The target was the Swiss Army Knife protein DSP-PTPase phosphatase domain-containing protein from Rotaria.

Target sequence: MNNYININVVHDSMPPYFSWIEDGVLAASAQPFHHSHMQYLRSHRIHLIVNIGIDTPPYSNVFKYVCFSIAEHCCPTFEQIIDFINLVSSARDHGEPILIQSIRGQGTLAIFIACYLAVRWTCSAEVAINSLIKIRPASFDNDIQKNNVKHFVTYWHKCHTQLNV

Starting nanobody, numbered sequentially: QVQLQESGGGLVQPGGSLRLSCAASGFTLRNYIMSWVRQAPGEGREWVSFILPSTGSAYYADSVKGRFTIARDNVKNTLYLLMDSLKSDDTAVYYCAKINFFEYSEDSGYWGQGTQVTVSS

Predicted starting complex, target first:
């Protein structure tokens, strides 16, 4: 059973379904579950993990955790999305990248990422969704999730256009 | 000008309580991630707590969970740290900060002058 110690020992291992969304700023993965995943994250200076959909305590004291508890088949609130965007922006300003994770690394997690990309790059929801799919092909489970991105981006533009009038 | 002014520190016995205040001016506190950071003598700065602007969700370092509460009063534009069950290990200068909640840095945002909390038997 422990034959994998021999393959495990050589190097730190990426968490499952790990991708950089924005190099040195934001990464995404399915749930890390092995010590080598934690070593990998620390070696890339990730100190904060944003957890989507699980309201459980962190597995390690070496990371700070922010948990957005979202019931299965529900979409995040706009307030949760805005708080995520602010967290990523703060991480970028301080040079301290963030990991966003969920059990599968897909679905509701992708709503957060696509909304971030649309705000970050000042692009349409469609451009942000397609850009994420190129990085992470199985990001969205359904069109309801994509529509939630579109609704958030419309809301975001209205709020920021009014501030500039 | 952006300003943060901490107050409410002092000398307290173990098991005691304090309320720290941070009056903010020059910006609307509710629009930003706000945090408390502390520095014990001879040590680096460490985060204590932060509050997310839109949800109001609060997060705490493991060393203070269940004992400290971060809160804000958006009318008074003031951030609070309610500290209960104080221990000698809580002795530090406490700073309010506008942006920094991971690794504290003077270059990363605005923070105040600090307020001394001393817990001694």

All structures and binding outcomes described here were predicted computationally, not measured.

The first variant combined I99N and E103P in the binder's CDR3. I99 had grazed target S90 and H94, while E103 had made a backbone hydrogen bond with target E96, placing two negative charges close together. Introducing both changes was predicted to raise binding greatly, and this variant became the parent. N99 formed a backbone hydrogen bond with target S90, and P103 lightly touched target K64. The new bond and relief of charge repulsion may both have helped.

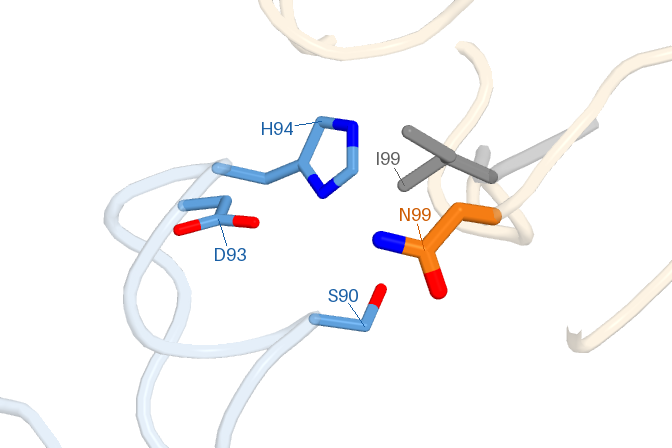
I99N near target S90, D93 and H94, with the old side chain gray, the new one orange and target residues blue. Each close-up shows one of several predicted models, with close polar atoms joined by dashes; the text counts only contacts that most of the models share.

F102S replaced a CDR3 ring that rested against target L48, E96 and I98. With this change, the binder likely ranked alongside the parent, which was kept. S102 hydrogen-bonded to target E96, perhaps offsetting the lost nonpolar packing.

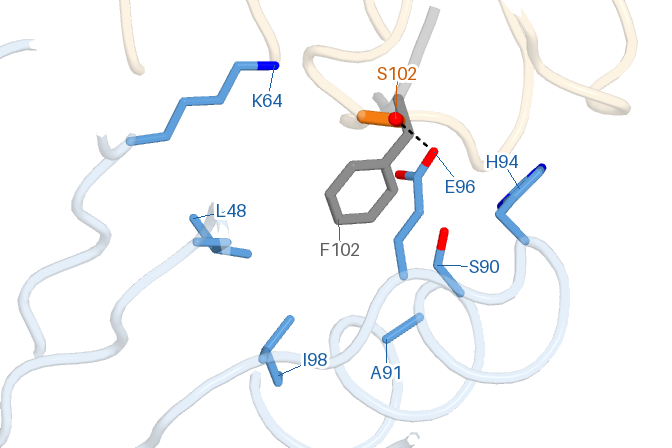
F102S near target L48, E96 and I98.

L52Y in CDR2 was paired with the reversion N99I. L52 had packed against target F68, D83 and L87, and N99 had bonded to target S90. The predicted result was a large regression from the parent, with no reliable binding geometry. Tyrosine may have crowded the leucine site, or the reversion may have undone an earlier gain.

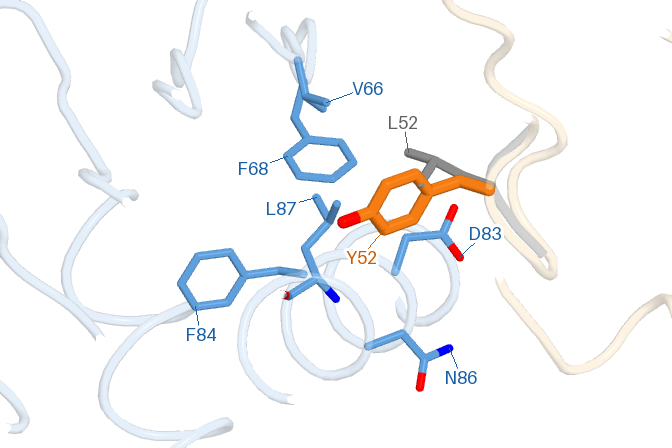
L52Y overlaid on the parent's pose, near target F68, D83 and L87.

F101V shrank a CDR3 side chain that contacted target L48, L87 and S90. It appeared beneficial to predicted binding and was carried into the new parent. V101 made a backbone hydrogen bond with target K64, while binder F50 gained contact with target K64 and binder F102 with target A91. The smaller residue probably let the loop and its neighbors settle more closely.

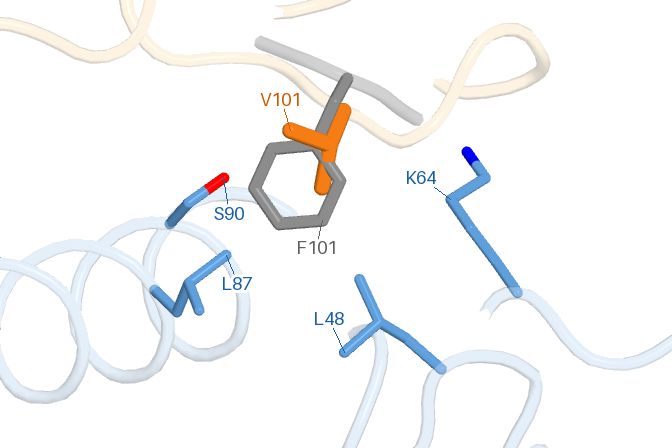
F101V near target L48, K64, L87 and S90.

E106R reversed the charge of a CDR3 residue with no persistent target contact. Modelling suggested that it left the binder about as potent as the parent, and it was not adopted. Arginine found no steady partner either, consistent with a position outside the interface.

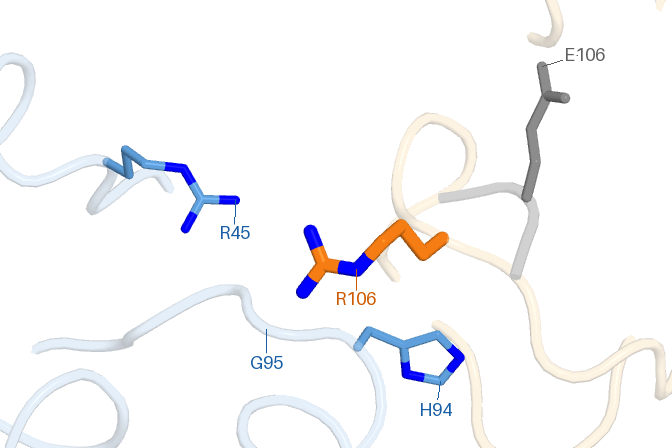
E106R with target R45, H94 and G95.

F50Y and T55R were made together in CDR2. F50 had lain against target strand residues K64 and V66. T55 had contacted target helix residues E79, Q80 and D83, making backbone and side-chain hydrogen bonds with D83. With both in place, the binder was predicted to underperform the parent severely, and its placement was uncertain. Arginine may have been too long despite the acidic surroundings, or the tyrosine hydroxyl may have fitted poorly.

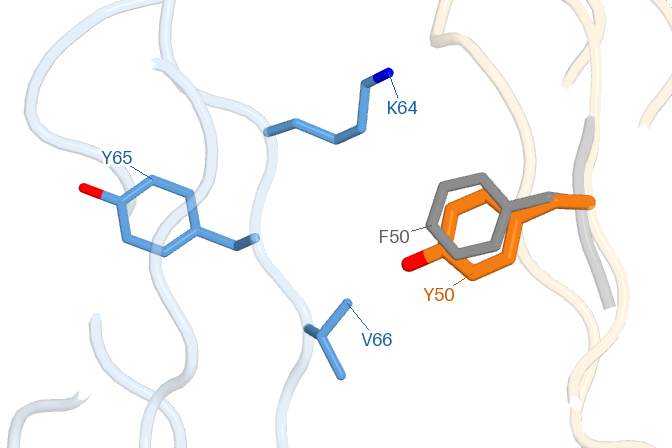
F50Y overlaid on the parent's pose, near target K64, Y65 and V66.

S54M lengthened a CDR2 residue that touched target E79 and I82 and made a backbone hydrogen bond with D83. Introducing it was predicted to lower binding. M54 kept those interactions and added packing against target D83. In the binder's CDR3, Y104 gained contact with target E96, while F102 lost target A91. The longer side chain may have shifted the binder unfavorably.

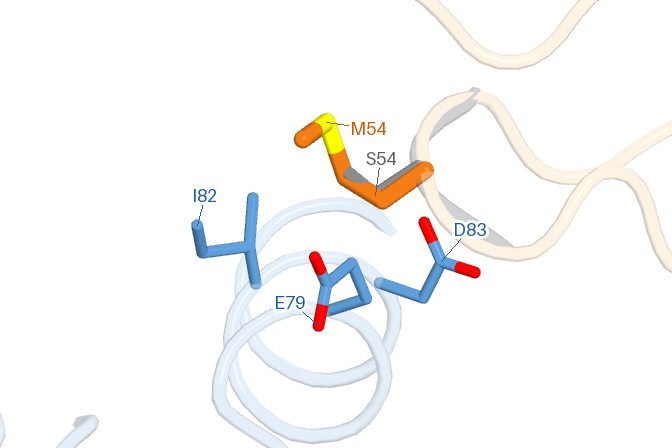
S54M near target E79, I82 and D83.

I33H altered a CDR1 residue seated against target helix residues N86 and L87. With histidine there, the binder likely ranked far below the parent. No dependable complex emerged, but a polar ring plausibly could not reproduce the close nonpolar fit of isoleucine.

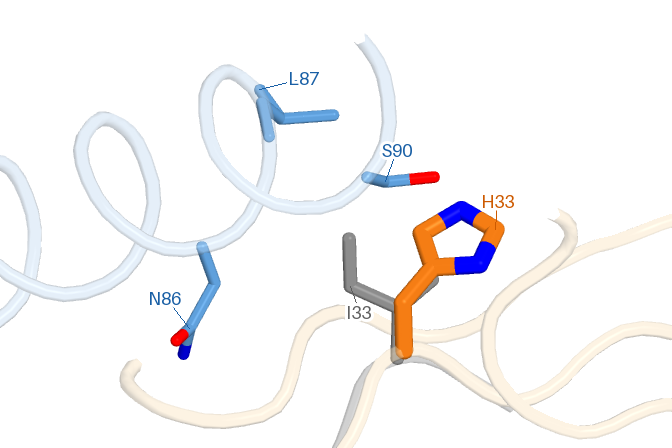
I33H overlaid on the parent's pose, near target N86, L87 and S90.

Y59R was combined with F102V. Y59, in CDR2, had packed against target V66 and hydrogen-bonded to the backbone of C67, while F102 had contacted target L48, A91, H94 and E96. The prediction was a steep regression from the parent, without a trustworthy pose. Losing either aromatic ring, or the bond to the target strand, could have been responsible.

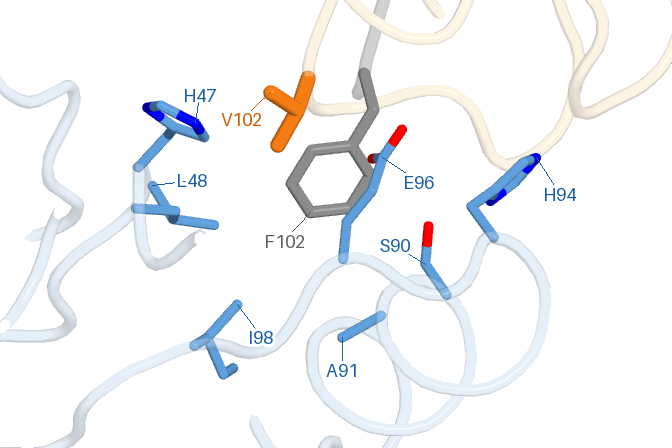
F102V near target L48, A91, H94 and E96.

F50I exchanged the ring lying against target K64 and V66 for a branched side chain. It appeared detrimental to computed binding. I50 only brushed target V66 and L87, and binder V101 lost its bond with target K64, although binder S54 gained a further hydrogen bond with target D83. The broad phenyl ring probably covered this strand better.

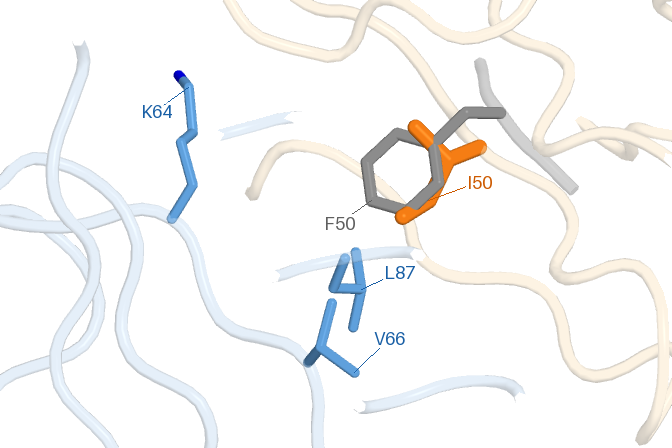
F50I near target K64, V66 and L87.

I33V removed one carbon from the side chain contacting target N86 and L87. This was expected to render the binder less potent than the parent. V33 scarcely reached either residue, suggesting that the site needed the full length of isoleucine.

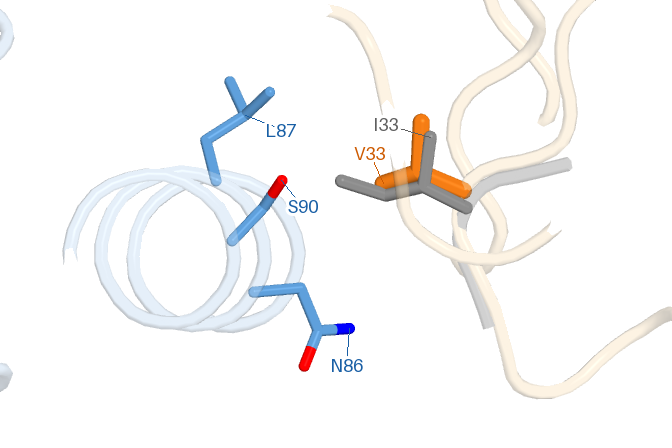
I33V near target N86, L87 and S90.

S54A removed the hydroxyl from the residue adjoining target E79, I82 and D83. With alanine in place, the binder roughly matched the parent in the predictions, and the parent was retained. A54 preserved the packing and the backbone bond, though binder F102 lost contact with target H94. Small size seemed to matter more here than the hydroxyl.

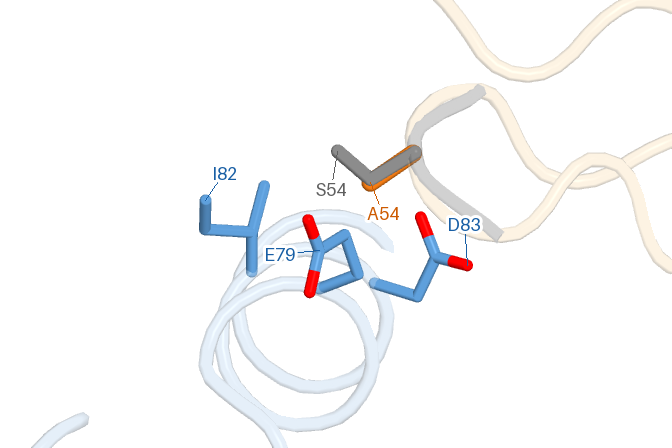
S54A near target E79, I82 and D83.

F50Y was next paired with T55K, altering the ring on target K64 and V66 and the threonine bonded to target D83. Introducing the pair was predicted to lower binding sharply, and the binder could not be placed reliably. Lysine, like arginine, may have been a poor substitute for the compact threonine, but both variants also carried F50Y, leaving the cause unresolved.

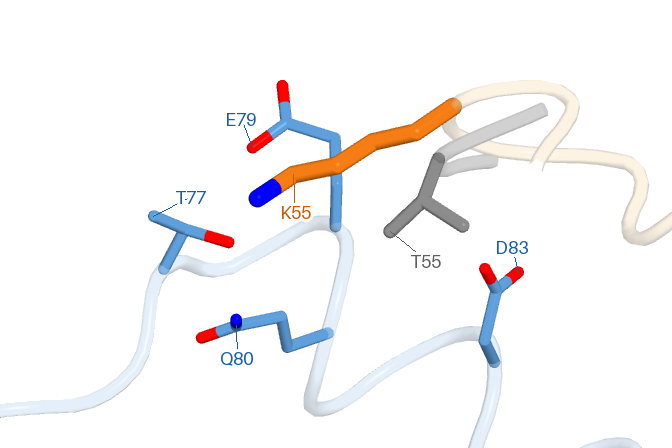
T55K overlaid on the parent's pose, near target E79, Q80 and D83.

N99T accompanied the reversion V101F. N99 and V101 had made backbone hydrogen bonds with target S90 and K64, respectively. With these changes, the binder likely ranked far below the parent. T99 kept its bond, but F101 lost the bond with target K64 and only skimmed S90, and binder F50 also lost contact with K64. This fitted the earlier preference for valine, though N99T may have contributed.

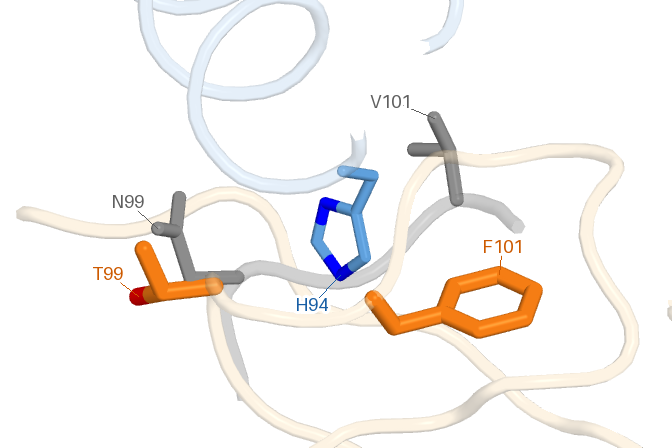
V101F and N99T with target H94, the parent overlaid on the variant's pose.

Y59F was made together with F102R. Y59 had rested on target V66 and bonded to the backbone of C67, and F102 had sat among target L48, A91, H94 and E96. The computed outcome was a major regression from the parent, with no well-defined complex. Phenylalanine lacked the hydroxyl for the bond to target C67, and arginine may have suited the partly nonpolar site poorly, so either change could have been the cause.

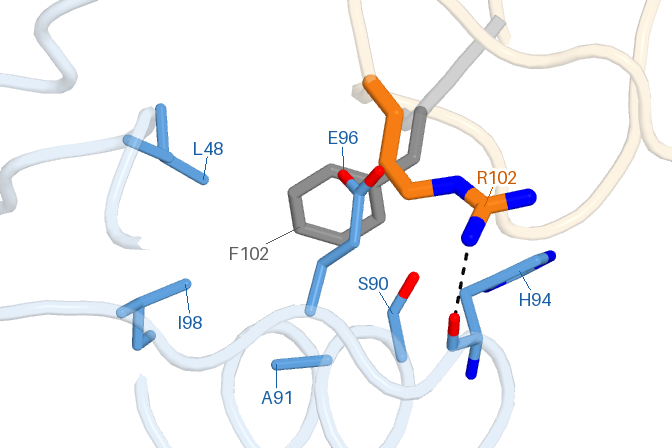
F102R near target L48, A91, H94 and E96.

P53K in CDR2 was combined with V101W. P53 had made marginal contact with target D83 and N86, and V101 had bonded to target K64. The pair appeared highly detrimental to predicted binding, and no convincing arrangement was found. Tryptophan may have been too bulky, and removing proline may have loosened CDR2.

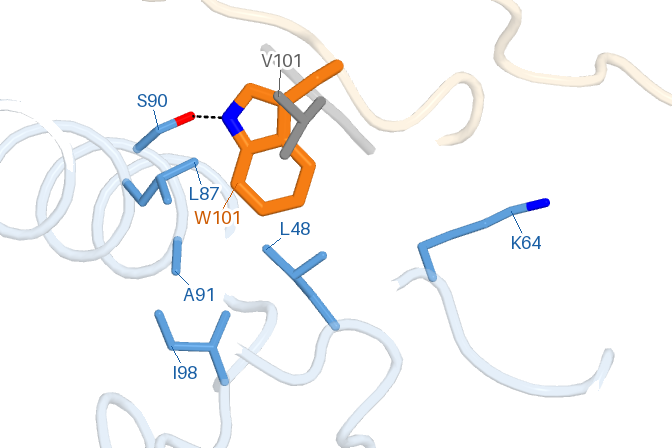
V101W near target L48, K64, L87 and S90.

T55N replaced the threonine that nestled against target E79, Q80 and D83 and hydrogen-bonded to D83. The change was predicted to render the binder far less potent than the parent, and its position on the target became uncertain. Asparagine can also form hydrogen bonds, so the site probably depended on threonine's particular shape and the placement of its hydroxyl.

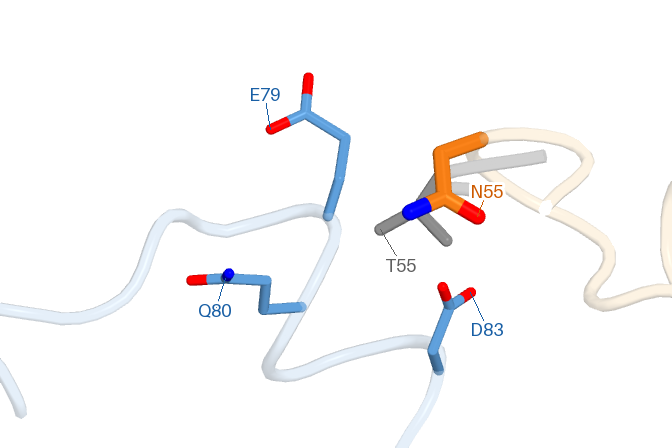
T55N near target E79, Q80 and D83.

The best design overall carried I99N, F101V and E103P. It was predicted to bind far better than the starting nanobody, with moderate confidence in the modelled interface.

Final nanobody sequence: QVQLQESGGGLVQPGGSLRLSCAASGFTLRNYIMSWVRQAPGEGREWVSFILPSTGSAYYADSVKGRFTIARDNVKNTLYLLMDSLKSDDTAVYYCAKNNVFPYSEDSGYWGQGTQVTVSS

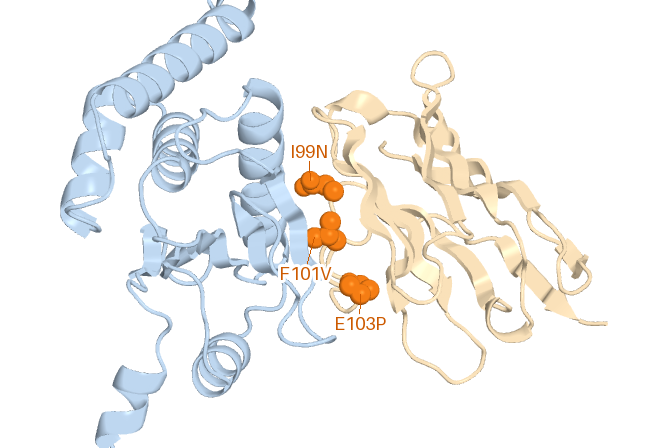
The whole final complex, with the target pale blue, the binder pale orange and the side chains that differ from the start shown as orange spheres.

The predictions favored a binder that covered both the target's helical face from E79 to H94 and its strand from K64 to F68. On the helix, they favored isoleucine at binder position 33 against target N86 and L87, a small serine or alanine at 54, and threonine at 55 bonded to target D83. On the strand, they favored phenylalanine at binder position 50 over target K64 and V66. Binder L52 bridged helix and strand, and Y59 bonded to the backbone of target C67; both seemed worth keeping, although neither was changed alone. In CDR3, the preferred residues were a compact valine at 101, whose backbone bond reached target K64, and the pair N99 and P103, which added a bond to target S90 and removed an acid beside target E96. Binder position 102 accepted phenylalanine or serine, and 106 tolerated either charge. The predictions disfavored a shorter or polar side chain at 33, isoleucine at 50, a long residue at 54, every tested replacement for threonine at 55, and large aromatic rings at 101.